Researcher: The target is a 3-hydroxyacyl-CoA dehydrogenase NAD-binding domain-containing protein from Hyphomicrobiales.

Target sequence: MFKTIGIIGAGQMGCGIAQVSASAGYKVHIYDLTQDRIERGLATINGNLARHVTSGKMTDEERSSTLSLISGSADINDLASSDLVIEAATEDESVKRKIYATVCPVLKPEAIIAT

Starting minibinder: SRTEKFKALFDIVPELFKEYLKLFEGEEVELEEEFFEDDNGNIVAGSATIYDKNGNILMTLDIYLNENFPEFQ

A model of the two together, with the target as the first chain:
């Protein structure tokens, strides 16, 4: 059963996709180059979910469940179990190619990559 | 089969982006999907085009199996 989504990039789009994916019940791992970026991205997701609870769009239990599905690291090997990887880090083609050269060898052959 | 597995996983991606656009940008969107075959009829890639309510393209998603990624040998 498909359950795990990897996200490359802890920017605004990457974090938003991670949040949506976890709210749908997928296990999500966010990868970026530094732990500082990961910590900022996770804080953004936490803040977005807290605002949803305050506004009545989400219960605190739903927030807790969503957060429990999201992890992040600066270790590319943590993406190895992903069934689907979404690249949300850059629009620069030369940077995209470097990212793919680093990521594709660690992923399953049957994994799907969206960019 | 690989084609069936690819199609099942493919459909997840545009739906996640559709929900993202709804929640973070307030956009209700339409999807158009296209699959690409090799000379043997095997699905090797796909794309999804996301349109706003006016018919303008908001984004295009390119989706590959890892083993079929163009720069991976």
């Amino acid at each position: 059963m498909f359950k795990t989504i990897g996200i490359i990039g802890a920017g605004q789009m990457g974090c938003g996709i991670a949040q949506v994916s976890a709210s749908a019940g997928y296990k999500v791992h966010i990868y970026d180059l530094t732990q500082d970026r990961i910590e900022r991205g996770l804080a953004t997701i936490n803040g977005n979910l807290a605002r949803h609870v305050t506004s009545g769009k989400m219960t605190d239990e739903e927030r807790s469940s969503t957060l429990s599905l999201i992890s992040g690291s600066a270790d590319i090997n943590d993406l190895a179990s992903s069934d689907l990887v979404i690249e949300a880090a850059t629009e620069d083609e030369s940077v995209k190619r470097k990212i793919y050269a680093t990521v594709c060898p660690v992923l399953k052959p049957e994994a799907i990559i969206a960019t | 089969s690989r084609t069936e597995k690819f199609k099942a996983l493919f459909d997840i991606v545009p739906e996640l982006f559709k929900e993202y656009l709804k929640l973070f940008e307030g956009e209700e969107v339409e999807l158009e999907e296209e699959f690409f075959e090799d000379d043997n009829g095997n699905i090797v890639a796909g794309s999804a085009t996301i349109y706003d309510k006016n018919g303008n393209i908001l984004m295009t998603l390119d989706i590959y199996l890892n083993e079929n990624f163009p720069e991976f040998q």

Modeller: All structures and binding effects here are computed, not measured.

Researcher: Would Lys5→His/Leu31→Val/Ile63→Val/Asn66→Val strengthen the binder's grip?

Modeller: Yes, predicted binding strengthens, and this becomes the baseline. Val66 gives up asparagine's side-chain hydrogen bonds but keeps the backbone bond to target Ala111 and adds nonpolar contact with target Leu107 and Ile112. His5 gains a hydrogen bond to the target's Glu110 backbone, Val63 also reaches Ile112, and position 31 stays off the interface. No single mutation can take the credit.

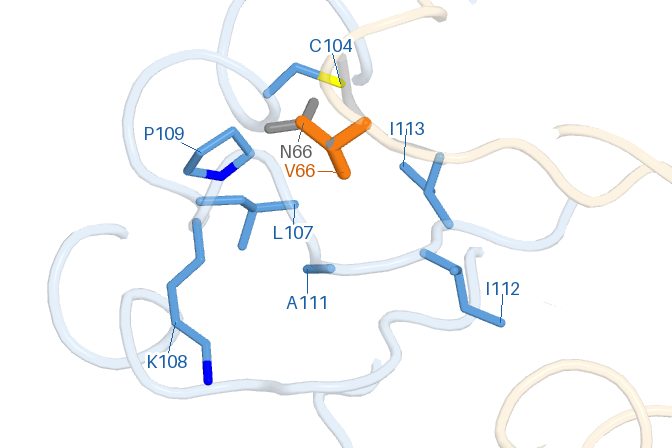
Asn66→Val, with the old side chain gray, the new one orange, and target residues including Cys104, Leu107 and Ala111 blue. These views use one predicted model apiece and draw its polar contacts as dashes; the text counts only contacts that most of the models share.

Researcher: True or false: Leu9→Gly/Glu25→Phe and the baseline bind about equally.

Modeller: False; the design is predicted to bind far better and becomes the baseline. Leu9 rests against target Lys3 and Ile112, whereas glycine only grazes target Phe2, Leu84 and Ile112. Binder His5 gains contact with Phe2, so removing bulk may let the first helix settle closer. Neither residue at 25 makes steady contact, though that mutation may contribute.

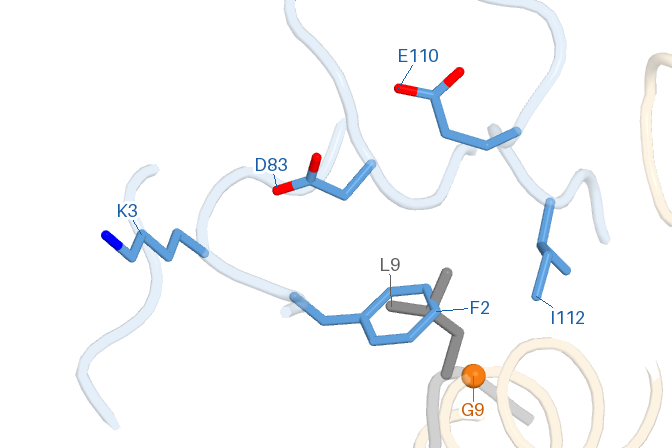
Leu9→Gly beside target Phe2, Lys3 and Ile112.

Researcher: What happens with Glu19→Ala/Glu67→Pro?

Modeller: Modelled binding gets weaker, so the baseline stays. Proline still touches target Pro109 but has no amide hydrogen, and the backbone hydrogen bond to that residue disappears. That is a plausible cause, since Ala19 keeps glutamate's contact with target Val20.

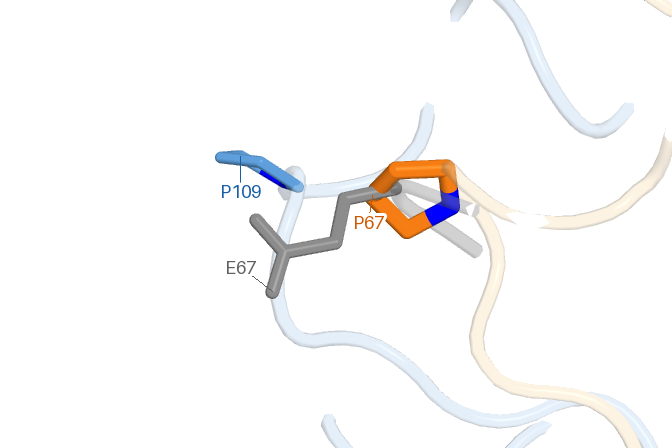
Glu67→Pro beside target Pro109.

Researcher: Should Gly9→Asp/Phe72→Gln go into affinity maturation?

Modeller: No; it is predicted to undermine binding severely. Asp9 forms a salt bridge with target Lys3, but binder His5 and Ile12 lose target Phe2, and Gln72 gives up phenylalanine's contacts with target Tyr100 and Ala101. The charge pair apparently cannot make up for the lost packing.

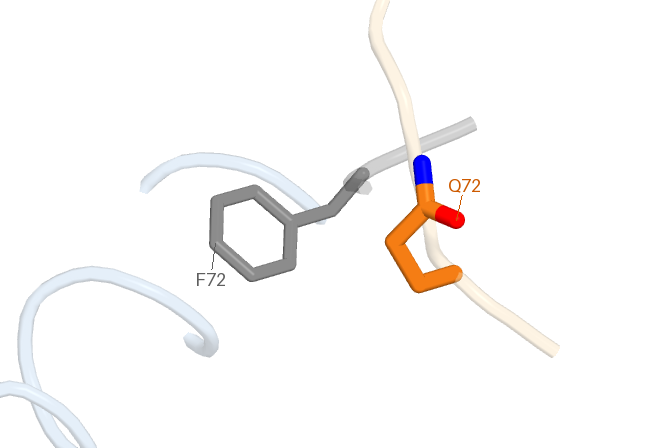
Phe72→Gln, with the old binder laid onto the new pose.

Researcher: After His5→Tyr/Gly9→Leu, does the binder hold on more or less avidly?

Modeller: Far less avidly, by prediction. Tyr5 keeps the bond to the target's Glu110 backbone but loses target Phe2, while Leu9 presses against Phe2 and target Ile112. Leucine touches more than glycine does, yet it may prop the helix away.

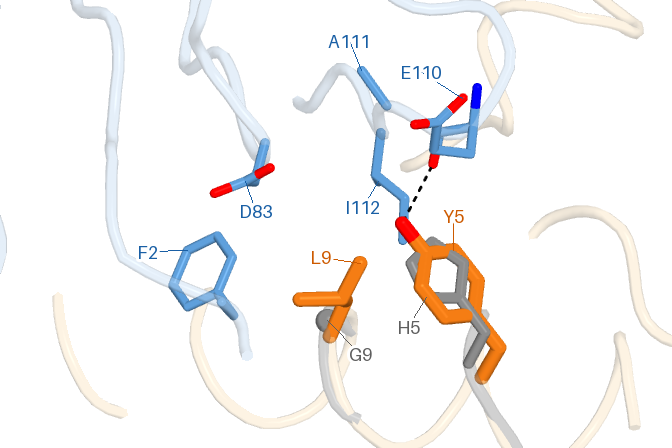
His5→Tyr/Gly9→Leu near target Phe2, Glu110 and Ile112.

Researcher: Is His5→Phe/Phe6→Glu bad news for binding?

Modeller: Yes, very bad news in the predictions. Phe5 loses histidine's hold on target Phe2 and Glu110 and merely brushes target Ile112, while Glu6 abandons the ring's packing against Ile112. Losing a side-chain hydrogen bond and a hydrophobic contact together probably loosens this end of the helix.

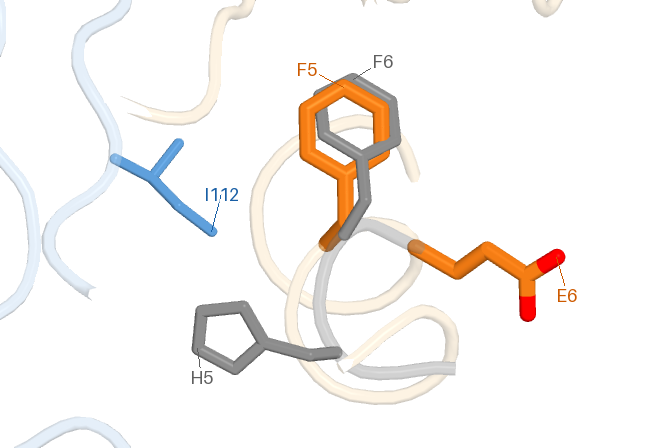
His5→Phe/Phe6→Glu near target Ile112, with the old binder laid onto the new pose.

Researcher: Would Phe17→His/Lys18→Arg tighten the grip?

Modeller: Yes, the computed grip tightens, and both mutations join the baseline. His17 lies against target Ile17 and Ile86 as phenylalanine does, and position 18 makes no lasting contact either way. Binder Met59 and Asp62 gain packing with target Met13 and Thr115, respectively, so the smaller ring may allow a closer fit nearby.

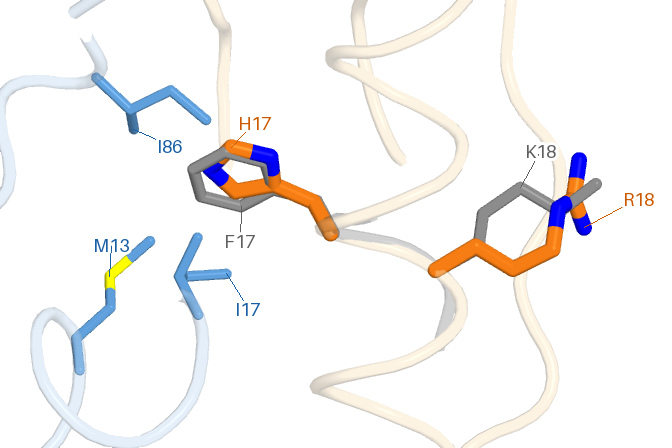
Phe17→His/Lys18→Arg with target Met13, Ile17 and Ile86.

Researcher: True or false: Phe24→Val/Asp62→Asn/Tyr64→Trp binds about as well as the baseline.

Modeller: False; it is predicted to bind worse. Phe24 spans target Gly16, Gln19 and Asn48, while valine only skims target Gln12. Binder positions 62 and 64 keep their backbone bonds to target Thr115 and Ile113, so I suspect the missing ring, although Asn62 also loses packing against Thr115.

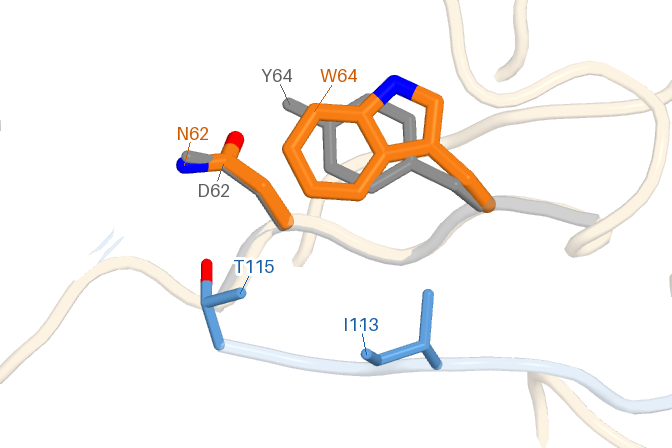
Asp62→Asn/Tyr64→Trp alongside target Ile113 and Thr115.

Researcher: What happens if we go with Phe25→Asn/Glu67→Trp?

Modeller: Predicted binding weakens. Trp67 preserves the backbone bond and packing with target Pro109. Asn25 loses a light touch on target Gln12, and its neighbour Phe24 loses target Gln19 and Asn48. Phe25 may help position that adjacent ring.

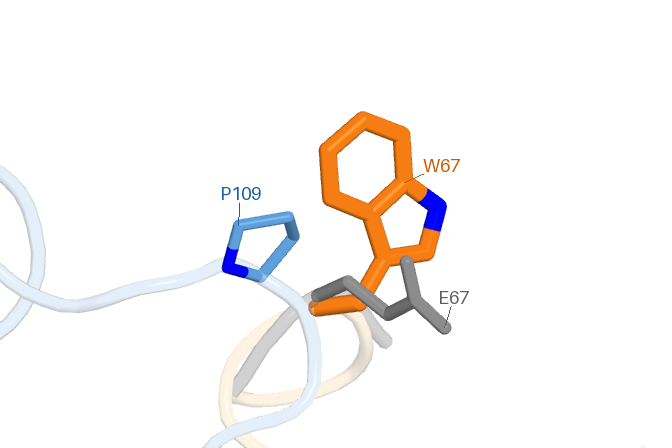
Glu67→Trp beside target Pro109.

Researcher: Does Gly9→Val/Val66→Glu belong in affinity maturation?

Modeller: No; computed binding falls sharply. Val9 presses on target Phe2, Leu84 and Ile112, but binder His5 and Ala8 lose Phe2, again suggesting crowding. Glu66 keeps valine's contacts and adds target Leu107, yet it places a charge among nonpolar side chains, which is probably costly.

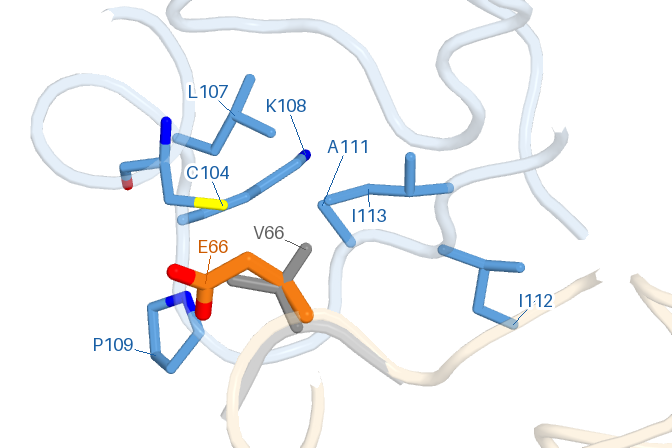
Val66→Glu among target Cys104, Leu107, Ala111 and Ile113.

Researcher: After His5→Asn/Leu65→Val/Glu67→Arg, is binding more or less avid?

Modeller: Less avid, as modelled. Val65 and Arg67 retain the contacts with target Glu110 and Pro109. Asn5 still meets target Phe2 but lacks histidine's bond to the Glu110 backbone, perhaps because its reach is shorter.

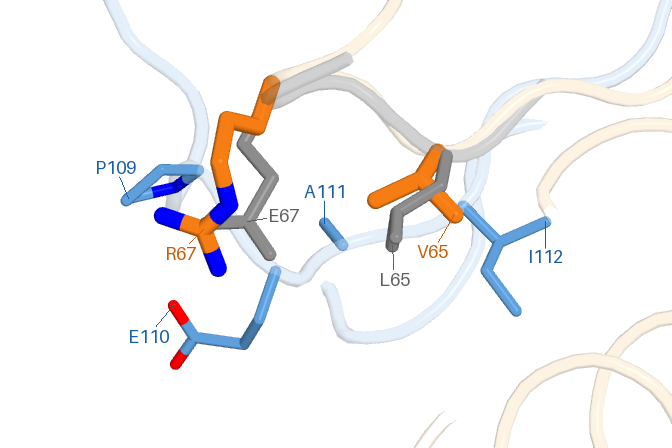
Leu65→Val/Glu67→Arg near target Pro109 and Glu110.

Researcher: Is Val13→Thr/Phe24→Arg bad news?

Modeller: Yes, predicted binding drops. The more polar Thr13 keeps target Ala114 but loses target Leu84. Arg24 trades the ring's contacts with target Gly16, Gln19 and Asn48 for a glancing touch on target Gln12. Either loss could be responsible.

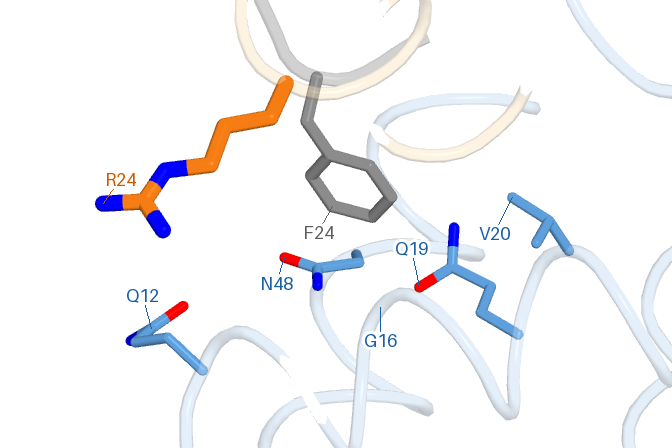
Phe24→Arg with target Gln12, Gly16, Gln19 and Asn48.

Researcher: Would Arg2→Lys/Ser47→Arg/Pro70→Asp strengthen the grip?

Modeller: Yes, modelled binding strengthens, making this the baseline. None of these positions steadily touches the target before or after. Binder Val66 gains target Pro109 and binder Phe69 gains target Cys104, while other contacts fade, including those of binder Phe72. The contacts don't clearly explain the gain.

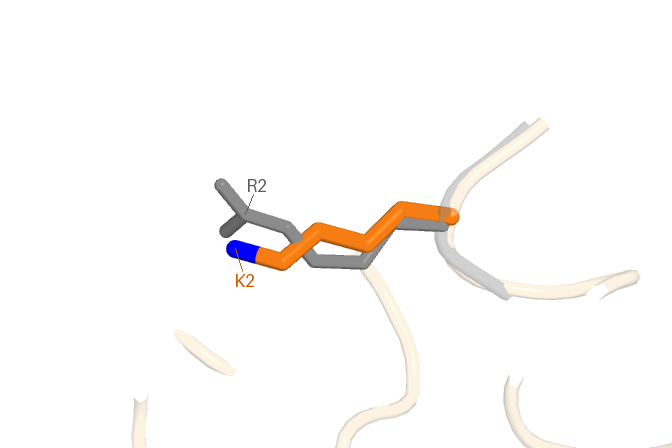
Arg2→Lys, with no target residue close enough to draw.

Researcher: True or false: Leu23→Glu/Ile43→Val and the baseline bind about equally.

Modeller: True, in the predictions, so the baseline stays. Leu23 leans on target His52, whereas glutamate hydrogen-bonds to it and touches target Val20, possibly an even trade. Binder position 43 stays out of contact.

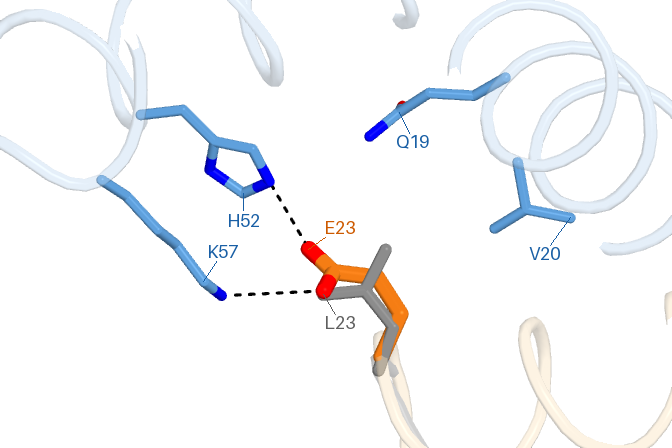
Leu23→Glu near target Val20 and His52.

Researcher: What happens with Phe6→Leu/His17→Gln/Phe25→Tyr/Phe69→Trp?

Modeller: Predicted binding gets much weaker. Gln17 loses histidine's packing against target Ile17 and Ile86, only grazing Ile17 and target Met13. Leu6 keeps target Ile112, Trp69 keeps target Tyr100 and Cys104, and Tyr25 adds a hydrogen bond to target Gln12. Losing the ring at 17 may matter, but its effect isn't isolated.

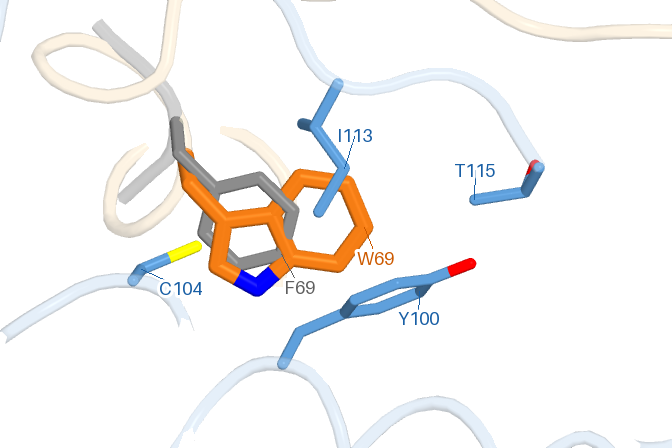
Phe69→Trp beside target Tyr100 and Cys104.

Researcher: Should Phe10→Trp/Phe69→Tyr go into affinity maturation?

Modeller: No; it is expected to undermine binding. Either ring at binder position 10 only brushes target Ile112, and Tyr69 keeps phenylalanine's contacts with target Tyr100 and Cys104. The contacts leave this decline unexplained.

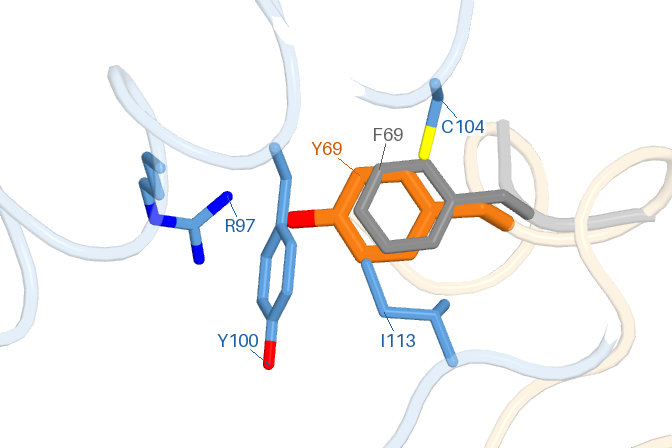
Phe69→Tyr with target Arg97, Tyr100 and Cys104.

Researcher: Which design comes out best overall?

Modeller: The one carrying Arg2→Lys/Lys5→His/Leu9→Gly/Phe17→His/Lys18→Arg/Glu25→Phe/Leu31→Val/Ser47→Arg/Ile63→Val/Asn66→Val/Pro70→Asp. It is predicted to bind far better than the start, with a confidently modelled interface.

Final sequence: SKTEHFKAGFDIVPELHREYLKLFFGEEVEVEEEFFEDDNGNIVAGRATIYDKNGNILMTLDVYLVENFDEFQ

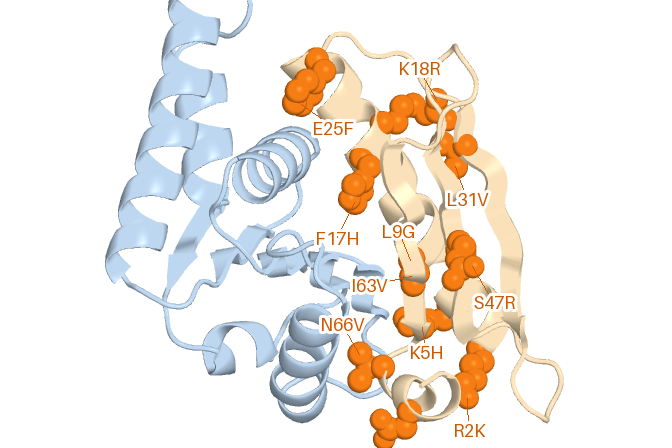
The final complex, with the target pale blue, the binder pale orange, and side chains that differ from the start as orange spheres.

Researcher: What does this target want from a binder?

Modeller: The predictions favor a helix lying close against the target's hydrophobic surface. On the binder, that means glycine at 9, His5 reaching target Phe2 and the Glu110 backbone, and nonpolar Phe6, Ile12 and Val13 covering target Ile112, Phe2 and Leu84. Further along, they favor rings: His17 against target Ile17 and Ile86, and Tyr20 and Phe24 around target Gly16, perhaps supported by Phe25.

They also favor backbone hydrogen bonds from binder positions 62, 64, 66 and 67 to target Thr115, Ile113, Ala111 and Pro109, with a compact nonpolar side chain at 66 and phenylalanine at 69 against target Tyr100 and Cys104.

Designs fare worse in the predictions when they put bulk or charge at binder position 9, charge at 6 or 66, proline at 67 or a larger aromatic at 69, or remove the ring at 17 or 24. Each of those mutations comes with others, so the individual preferences remain inferences.